A binder for this site on a cyanobacterial 2Fe-2S ferredoxin faced a largely polar surface with little hydrophobic area to bury. Helices presented acidic side chains near an exposed leucine, while an adjoining strand and loops offered a tyrosine, glutamines and stretches of open backbone. The problem was to satisfy these polar groups well enough to repay the cost of displacing their water.

All structures and binding outcomes described here were computed by a predictive model, and none was measured experimentally.

Target sequence: MPEIEGDRTNSDPQPPCILVCQYQSCLRNGAAEVLEAFEAAAVPGITVQASGCQGQCSIGPTVRITPEEIWYCRVKPTDVQLIVEQHLQGGKPVDALLNPRIHVRFYY

Starting antibody Fv: VH: QVQLKQSGPGLVQPSQSLSITCTVSGFSLTDSHVHWVRQSPGKGLEWLGVIDHDGSLEYNTPFTSRLSINKDNSKSQVFFKMNSLQSNDTAIYYCARLQEDHGQESPYWGQGTLVTVSA VL: DILLTQSPVILSVSPGERVSFSCRASQSVHKVLHWYQQRTNGSPRLLIKYANQLVDGIPSRFSGSGSGTDFTLSINSVESEDIADYYCQQIYGNPMTFGAGTKLELK

Modelled complex:
């Protein structure tokens, strides 16, 4: 469970939520099955919800992990196990699935 | 506060064009999709089309040849035009934000524009 | 197009009763189904999104259930302000479609 750091006030951490986009282009690329796979994984302490479009229609299915704000793109149902094991249980986001428009990497 | 406010004529002659302007407030058209839906006694609620946040368009197939949707992001306006109206096009026409986007919660519908196509 | 069949056409109830609205899809829409309320002379108002997610600001007496082809909207204790038409909508298929509605009225 990641710690909250920085200038935030002393408030309880928000529980994690997996938001799976169910907008048209995401649905065409299997987003309904992605949602079902997360629901079937039933990760303790983590809520799974459908969402509308989150602005990333061209590279869906979009999966957003809150409050951490990790955005995955082009998620297939077969990717769900890796996200659950590596990120949600293991604490390390799956780099290969990160949305590059949201999670820009800079090389110095 | 989210609001979609519609304008446009209520009475239309057969074979004429319908134009409705949907002016939005409380959200940005660059963050939202705006759908058009009509409601008639004969066919109930019927989806007509959408203009996406990035300007991409989709129309319901029966309307493709006579429907045009455009927007002006800087004026917060969406423009709906439908050509060649006939009596079975009499309906209440709505613009609507039908789904959650970018953390905004509520779907909102415009007040509706009653369009009557005279005989 | 995916057909949504709502039943019954009319529900007549007394205040305080529990009621249920049925929506059946002609093919699976998974959970991509919404429920709307429309009062006389009003615009549609979303109550339940994605089969079972209650929309913020909607009273908790409303709930939704189902997936696939069979869906239910429930009001656990009807109030007079709930008198309206109720519609289901699917957005899984293209085009999105609506049911014909169920009218809720007072006895």
């Amino acid at each position: 469970m990641p710690e909250i750091e920085g200038d935030r006030t002393n408030s309880d951490p928000q529980p994690p939520c997996i938001l799976v986009c169910q907008y048209q282009s995401c649905l065409r690329n299997g987003a309904a099955e992605v949602l079902e796979a997360f629901e079937a994984a039933a990760v303790p302490g983590i809520t799974v919800q459908a969402s509308g479009c989150q602005g990333q229609c061209s590279i869906g299915p979009t999966v957003r992990i809150t409050p951490e704000e990790i955005w995955y793109c082009r998620v297939k149902p077969t990717d769900v196990q890796l996200i659950v094991e590596q990120h949600l249980q293991g604490g390390k986001p799956v780099d290969a699935l990160l949305n590059p428009r949201i999670h820009v990497r800079f090389y110095y | 506060q989210v609001q979609l406010k519609q304008s446009g004529p209520g009475l239309v002659q057969p074979s004429q064009s319908l134009s409705i302007t949907c002016t939005v407030s409380g959200f940005s058209l660059t963050d939202s999709h705006v759908h058009w839906v009509r409601q008639s006694p004969g066919k109930g609620l019927e989806w007509l089309g959408v203009i996406d946040h990035d300007g991409s368009l989709e129309y319901n197939t029966p309307f493709t040849s006579r429907l045009s949707i455009n927007k002006d992001n800087s004026k917060s306006q969406v423009f709906f035009k439908m050509n060649s109206l006939q009596s079975n096009d009499t309906a209440i026409y709505y613009c609507a934000r039908l789904q959650e986007d970018h953390g905004q919660e509520s779907p909102y519908w415009g007040q509706g524009t009653l369009v009557t196509v005279s005989a | 197009d995916i057909l949504l069949t709502q039943s019954p056409v009319i529900l007549s109830v007394s205040p305080g009763e529990r009621v249920s609205f049925s929506c059946r899809a002609s093919q699976s829409v998974h959970k991509v189904l919404h429920w709307y309320q429309q009062r006389t002379n009003g615009s549609p108002r979303l109550l339940i999104k994605y089969a079972n997610q209650l929309v913020d600001g909607i009273p908790s007496r409303f709930s939704g259930s189902g997936s696939g082809t069979d869906f239910t909207l429930s009001i656990n204790s009807v109030e007079s302000e709930d008198i309206a038409d109720y519609y289901c909508q699917q957005i899984y298929g293209n085009p999105m479609t609506f049911g014909a509605g169920t009218k809720l009225e007072l006895k």

Binder residues carry the prefix H: (heavy chain) or L: (light chain), and unprefixed residues belong to the target. Numbering is sequential along each chain. Each round altered the working design, the best one up to that point.

## Round 1: CDR-L1 and CDR-L3

L:Lys31, which formed a salt bridge with Glu39, was changed to Val, and L:Tyr92, which lay against Leu27, to Phe. The pair made the binder inferior to the working design in predicted binding. No reliable placement on the target emerged. Valine cannot pair with a carboxylate, a plausible cause, although the lost tyrosine hydroxyl may have contributed.

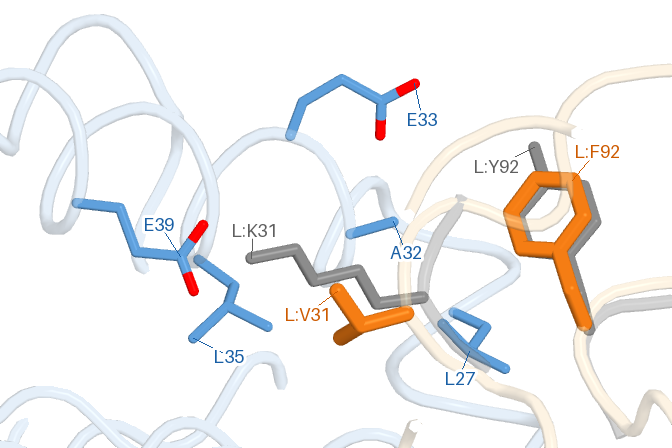
L:Lys31 to Val and L:Tyr92 to Phe near Leu27 and Glu39, with old side chains gray, new ones orange and target residues blue. Dashes in these pictures mark polar contacts in a single prediction; only those that persist from model to model count as bonds in the text.

## Round 2: The acids of CDR-H2

H:Asp52, hydrogen-bonded to Tyr23, became Tyr, and H:Glu58, paired with Arg28, became Gln. This variant was predicted to underperform the working design by a wide margin. Its orientation was too uncertain to assign contacts, and the removal of either acid could have been responsible.

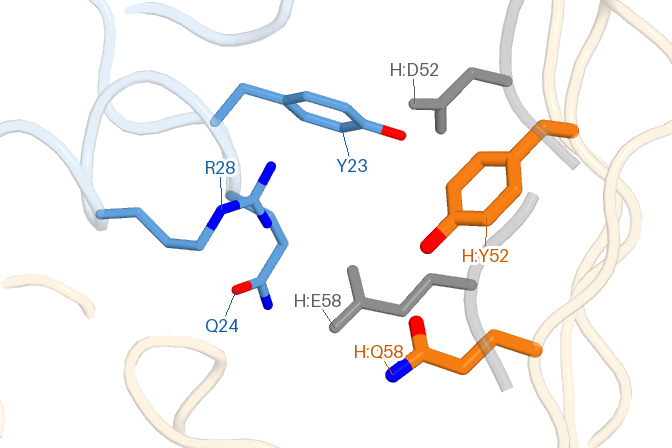
H:Asp52 to Tyr and H:Glu58 to Gln near Tyr23, Gln24 and Arg28.

## Round 3: Two glutamates and a tyrosine

The changes were H:Glu58 to Leu, H:Glu100 to Gln and L:Tyr50 to Phe. H:Glu58 had paired with Arg28, and H:Glu100 had bonded backbone to backbone with Cys53. L:Tyr50 had covered Gln22, Ala50 and Ser51 while hydrogen-bonding to the backbone of Ser51 and Gly52. The modelled complex was about as tight as before.

H:Leu58 only grazed Gln24, H:Gln100 made no lasting contact, and H:Asp101 settled against Gly52. L:Phe50 kept the packing without the hydrogen bonds. The Arg28 salt bridge and the tyrosine hydroxyl thus seemed dispensable, unless gains masked their loss.

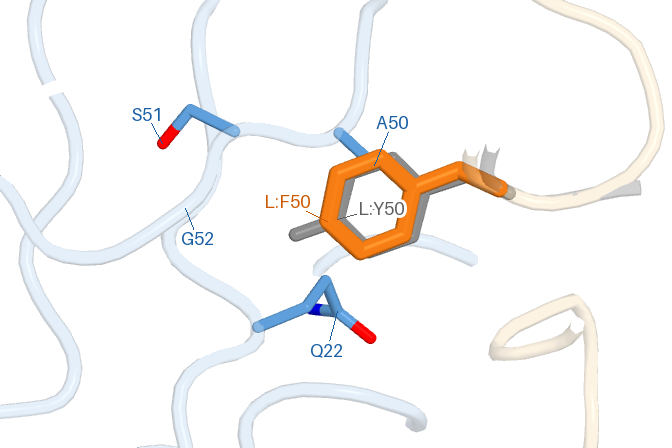
L:Tyr50 to Phe beside Gln22, Ala50, Ser51 and Gly52.

## Round 4: H:Val50 and H:Asp101

H:Val50 to His altered a residue without a regular target contact, and H:Asp101 to Glu one that merely brushed Cys53. Together they left the binder far inferior in predicted binding, and no dependable pose was found. The old contacts did not explain this, though larger side chains may have distorted the binding loops.

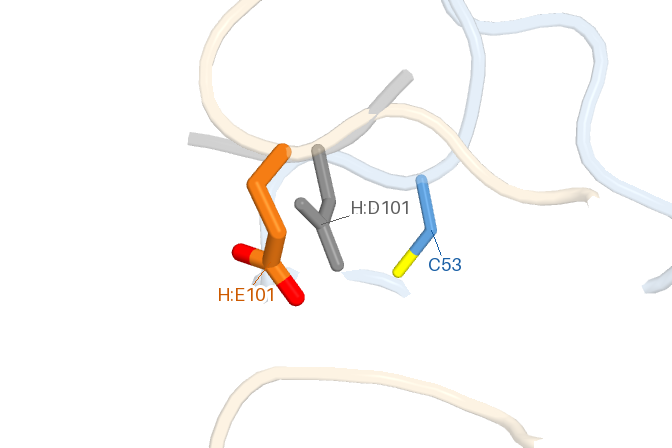
H:Asp101 to Glu beside Cys53.

## Round 5: H:Asp52 alone

H:Asp52 to Tyr was made by itself, replacing the hydrogen-bond partner of Tyr23. The variant was predicted to fall far short of the working design and could not be placed with confidence. This change was therefore sufficient to account for round 2. Presumably a bulky ring could neither fit beside Tyr23 nor reproduce the carboxylate's hydrogen bond.

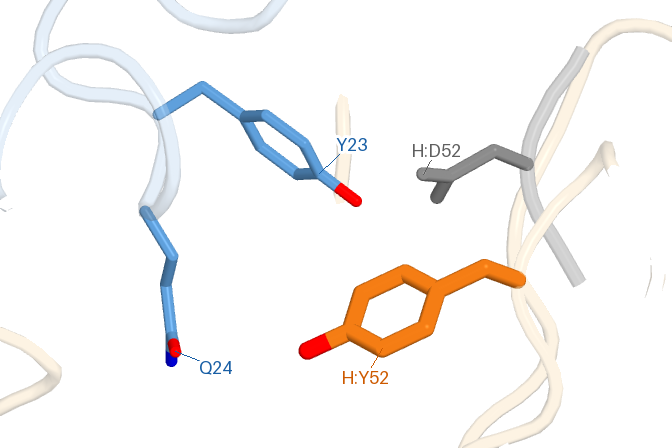
H:Asp52 to Tyr beside Tyr23 and Gln24.

## Round 6: CDR-H3 and CDR-L2

H:Asp101, marginally touching Cys53, became Asn, and H:His102, resting on Gly55, became Phe. L:Tyr50, on the Ala50 to Gly52 stretch, again became Phe. The complex was predicted to differ little from that of the working design.

H:Asn101 remained peripheral, while H:Phe102 lay over Gln54 and Gly55 and bonded through its backbone to that of Cys53. L:Phe50 again retained only packing, suggesting that the ring mattered more than its hydroxyl.

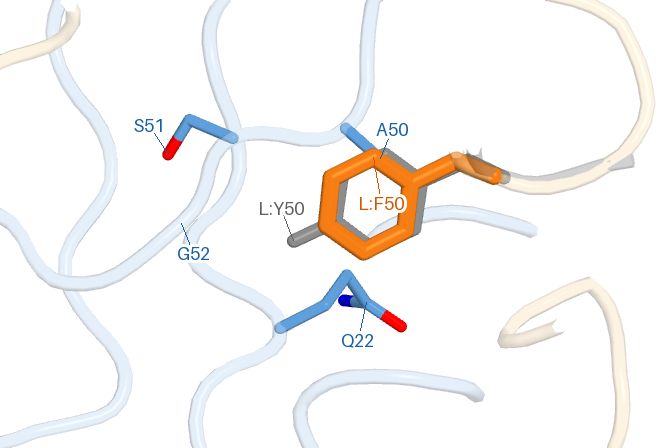
L:Tyr50 to Phe with Gln22, Ala50, Ser51 and Gly52.

## Round 7: H:Gln99 and H:His102

H:Gln99, which leaned on Tyr23, was changed to Asp, and H:His102, on Gly55, to Gln. In predicted binding, the result was on par with the working design. H:Asp99 only skimmed Tyr23, Gly52 and Cys53, and H:Gln102 packed against Gln54. This part of CDR-H3 appeared able to exchange one modest contact for another.

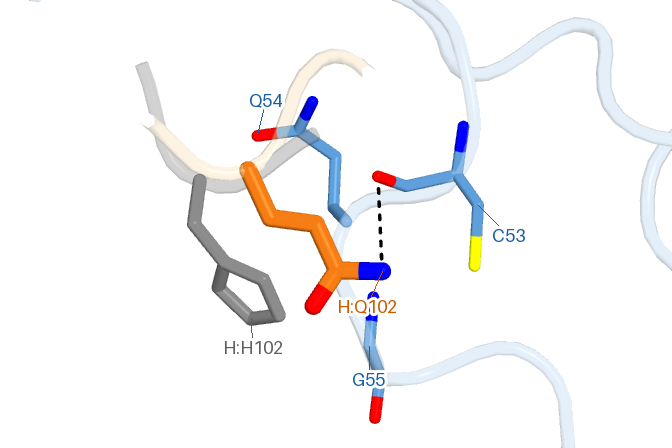
H:His102 to Gln near Cys53, Gln54 and Gly55.

## Round 8: L:Lys31 and L:Tyr50

L:Lys31 to Val removed the partner of Glu39, and L:Tyr50 to Trp enlarged the ring lying on Gln22, Ala50 and Ser51. The variant was predicted to underperform the working design severely, and its position on the target was unresolved. The indole may have been too large, compounding the lost salt bridge, but the two effects were not separated.

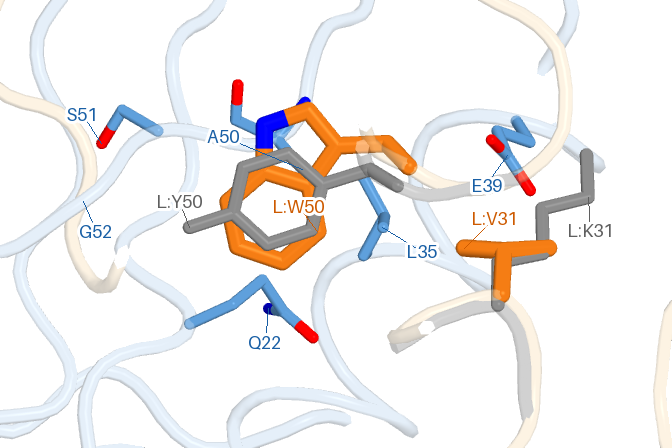
L:Tyr50 to Trp and L:Lys31 to Val, laid onto the working design's pose near Glu39, Ala50 and Ser51.

## Round 9: CDR-H2 and CDR-H3

The changes were H:Asp52 to Glu at the Tyr23 hydrogen bond, H:His102 to Lys over Gly55, and H:Gly103 to Asn at a position with no stable contact. The complex was predicted to be tighter, and this variant became the working design.

H:Glu52 kept the hydrogen bond and also packed against Tyr23, probably through its extra methylene. H:Lys102 lay against Gln54 and bonded backbone to backbone with Cys53, while H:Asn103 stayed unengaged. No single change could be credited, particularly since H:Phe102 had made the same backbone bond without net benefit.

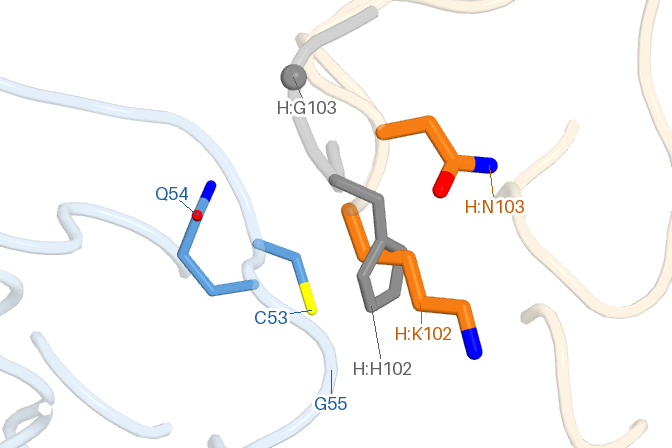
H:His102 to Lys and H:Gly103 to Asn near Cys53, Gln54 and Gly55.

## Round 10: L:Gly93

L:Gly93, which had no persistent target contact, was changed to Lys. This made the binder superior in predicted binding, and the change was retained. The lysine did not engage the target either, so contacts gave no explanation. Replacing glycine may have stiffened CDR-L3, or the charge may have complemented the target's acids from a distance.

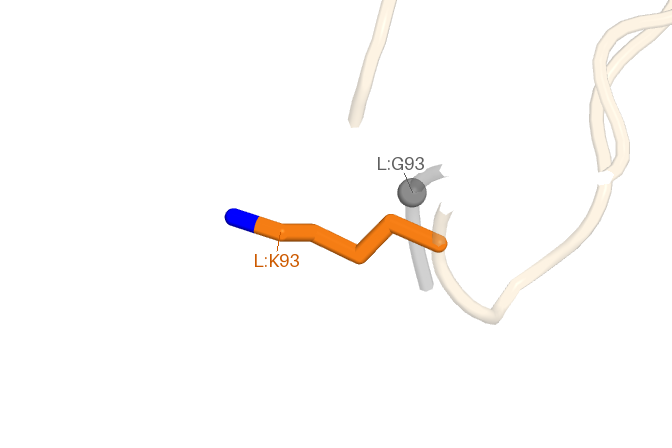
L:Gly93 to Lys, with no target residue close enough to be drawn.

## Round 11: Both CDR2 loops

H:Val50, now just touching Tyr23, became Leu, and H:Glu52, bonded to and packed on Tyr23, reverted to Asp. L:Tyr50, against Gln22 and Ala50 to Gly52, became Glu. Computed binding fell far below that of the working design, with no trustworthy pose. Since H:Asp52 had supported a pose earlier, crowding by the leucine or exchange of the ring for a charge seemed likelier causes.

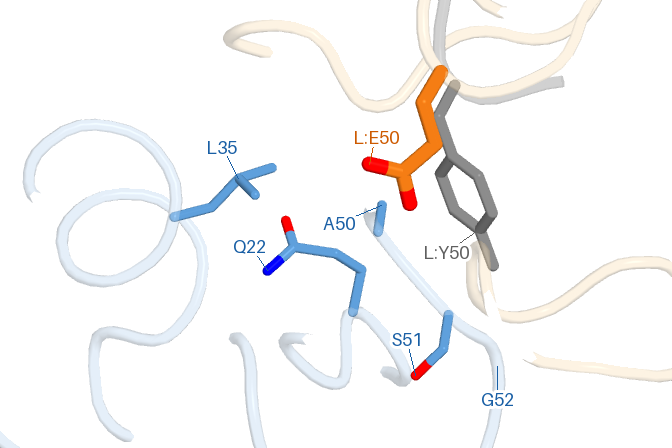
L:Tyr50 to Glu, laid onto the working design's pose near Gln22, Ala50, Ser51 and Gly52.

## Round 12: The helix contacts and H:Gln104

L:His30, which touched Ala32 and hydrogen-bonded to Glu36, became Tyr, and L:Tyr92, on Leu27, became Lys. H:Gln104, grazing Leu19 and Arg64, became Asp. The modelled complex was neither clearly tighter nor looser.

L:Tyr30 gave up the hydrogen bond but covered Leu27 as well as Ala32, and L:Lys92 still reached Leu27, presumably with its aliphatic stem. H:Asp104 was disengaged, and both the H:Glu52 packing and the H:Lys102 bond to Cys53 lapsed. Added burial of Leu27 may have offset these losses.

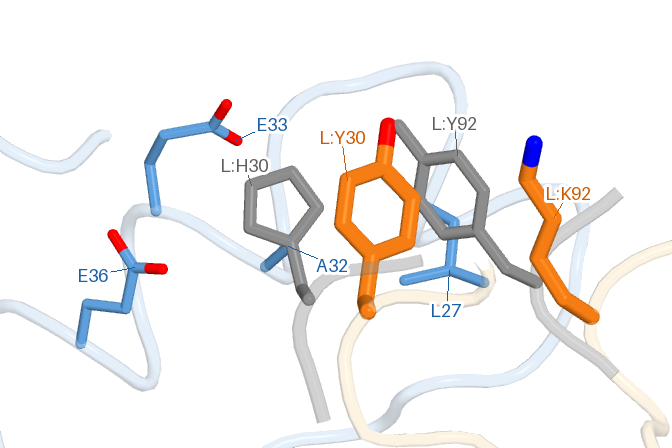
L:His30 to Tyr and L:Tyr92 to Lys near Leu27, Ala32 and Glu36.

## Round 13: Along CDR-H3

The changes were H:Glu100 to Gln, H:Lys102 to Asp and H:Gln104 to Leu. H:Glu100 had rested on Ser51 and Gly52, H:Lys102 had engaged Cys53, Gln54 and Arg64, and H:Gln104 had brushed Leu19 and Arg64. Predicted binding was roughly on par with the working design.

H:Gln100 kept only slight contact with Gly52 and Cys53, and the other two new residues held none. However, H:Gln99 took over the backbone bond to Cys53 and H:Asp101 moved onto Ser51 and Gly52, so the loop apparently compensated by shifting.

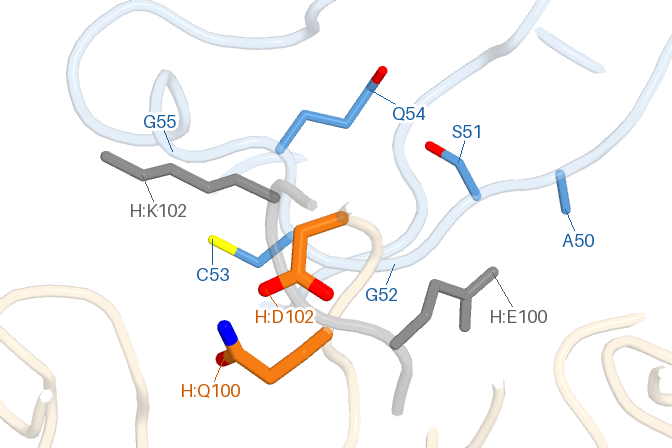
H:Glu100 to Gln and H:Lys102 to Asp along target residues Ala50 to Gly55.

## Round 14: H:Glu100 and L:Ile91

H:Glu100, on Ser51 and Gly52, again became Gln, and L:Ile91, in glancing contact with Leu27, became Leu. The variant was predicted to outperform the working design and replaced it.

The backbone of L:Leu91 hydrogen-bonded to Gln24. H:Gln100 only brushed Cys53, but H:Gln99 bonded to the Cys53 backbone, and H:Asp101 packed on Gly52 and bonded to its backbone. The gain probably came from better seating of the loops. H:Gln100 had appeared in two neutral variants, which hinted at a role for the leucine without isolating it.

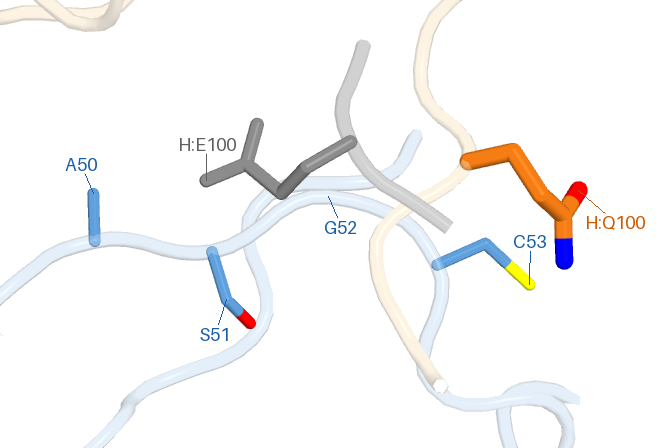
H:Glu100 to Gln beside Ala50, Ser51, Gly52 and Cys53.

## Round 15: Two glutamines

H:Gln99, which packed on Tyr23 and bonded to the Cys53 backbone, became Gly. L:Gln53, which packed on Gln49 and bonded to the Ala50 backbone, became Lys. The complex was predicted to be looser than that of the working design.

Neither new residue held a contact. H:Gln100 took over Tyr23 and Cys53, but H:Asp101 lost its hold on Gly52 and Cys53. A more flexible CDR-H3 and the missing light-chain amide were both plausible causes.

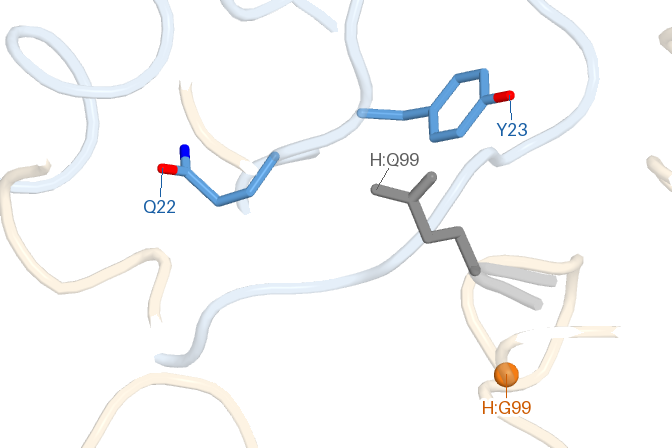
H:Gln99 to Gly near Gln22 and Tyr23.

## Round 16: A branched residue at L:92

L:Tyr92, which lay on Leu27 and now bonded to Gln24 through its backbone, became Val. This made the binder inferior in predicted binding. L:Val92 still touched Leu27 but lost the bond. L:Asn94 switched from packing on Gln24 to hydrogen-bonding with it, and H:Glu52 no longer packed on Tyr23. The short, branched side chain may have altered how the binder sat.

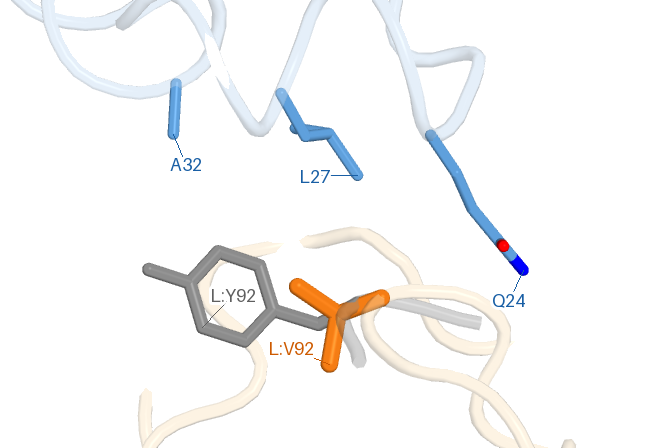
L:Tyr92 to Val near Gln24, Leu27 and Ala32.

## Round 17: Around Tyr23 and Gln24

The changes were H:Glu52 to Phe, L:Tyr92 to Val and L:Asn94 to Ser, at residues that had engaged Tyr23, Gln24 with Leu27, and Gln24, respectively. The variant was predicted to trail the working design badly and had no well-defined pose. The loss exceeded that from L:Val92 alone. Given round 5, the ring at H:52 was the leading suspect, though the serine was not excluded.

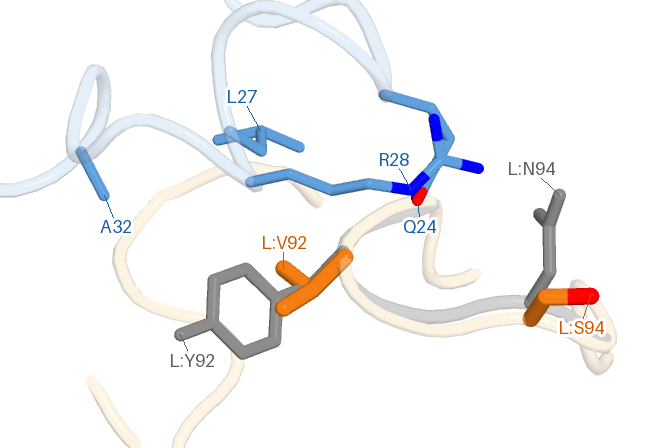
L:Tyr92 to Val and L:Asn94 to Ser, laid onto the working design's pose near Gln24 and Leu27.

## Round 18: An imidazole at L:92

L:Tyr92, the partner of Gln24 and Leu27, became His. The modelled complex was looser than that of the working design. L:His92 kept the backbone bond to Gln24 but no longer packed on Leu27, the converse of valine. Tyrosine presumably did better in this background because it provided both.

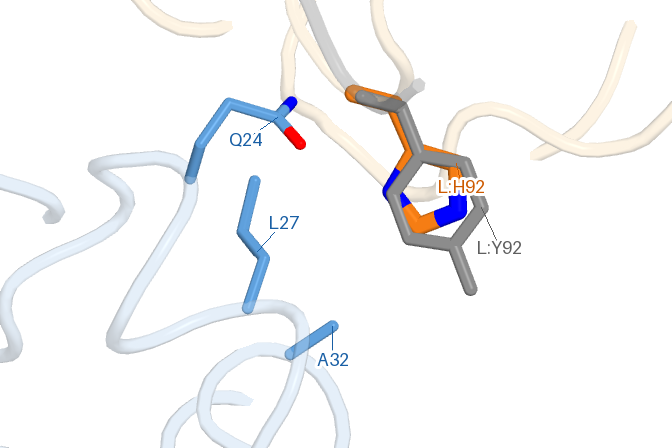
L:Tyr92 to His near Gln24, Leu27 and Ala32.

## The resulting design

The best design was that of round 14, which carried H:Asp52 to Glu, H:Glu100 to Gln, H:His102 to Lys, H:Gly103 to Asn, L:Ile91 to Leu and L:Gly93 to Lys. It was predicted to bind far better than the starting Fv, with a confidently modelled interface.

Final sequence: VH: QVQLKQSGPGLVQPSQSLSITCTVSGFSLTDSHVHWVRQSPGKGLEWLGVIEHDGSLEYNTPFTSRLSINKDNSKSQVFFKMNSLQSNDTAIYYCARLQQDKNQESPYWGQGTLVTVSA VL: DILLTQSPVILSVSPGERVSFSCRASQSVHKVLHWYQQRTNGSPRLLIKYANQLVDGIPSRFSGSGSGTDFTLSINSVESEDIADYYCQQLYKNPMTFGAGTKLELK

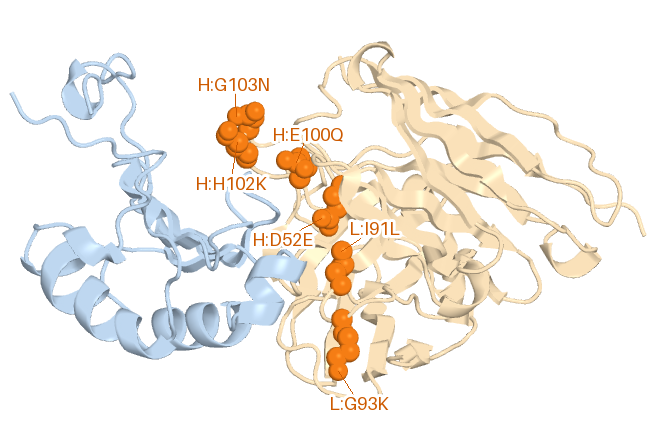
The final complex, with the target pale blue, the binder pale orange and side chains that differ from the start as orange spheres.

## What the site required

The predictions favored an acid at H:52 to hydrogen-bond with Tyr23, with Glu adding packing alongside H:His33 and H:Gln99. They also favored a CDR-H3 that met Gly52 to Gln54 largely through the backbone of H:Gln99, H:Asp101 and H:Lys102, where several side chains were tolerated. On the light chain, the preferred arrangement placed Tyr or Phe at L:50 over Ala50 and Ser51, an amide at L:53 beside the strand, and Lys at L:31 opposite Glu39. L:Val32 and L:Tyr92 covered Leu27, and the backbone of L:Leu91 and L:Tyr92 held Gln24. Lys was favored over Gly at L:93 despite making no steady contact.

The clearest things to avoid, according to the predictions, were an aromatic ring at H:52 and Val or His at L:92. Larger residues at H:50, Trp or Glu at L:50, Val at L:31, and Gly at H:99 or Lys at L:53 were also disfavored, although these were only tried in combination.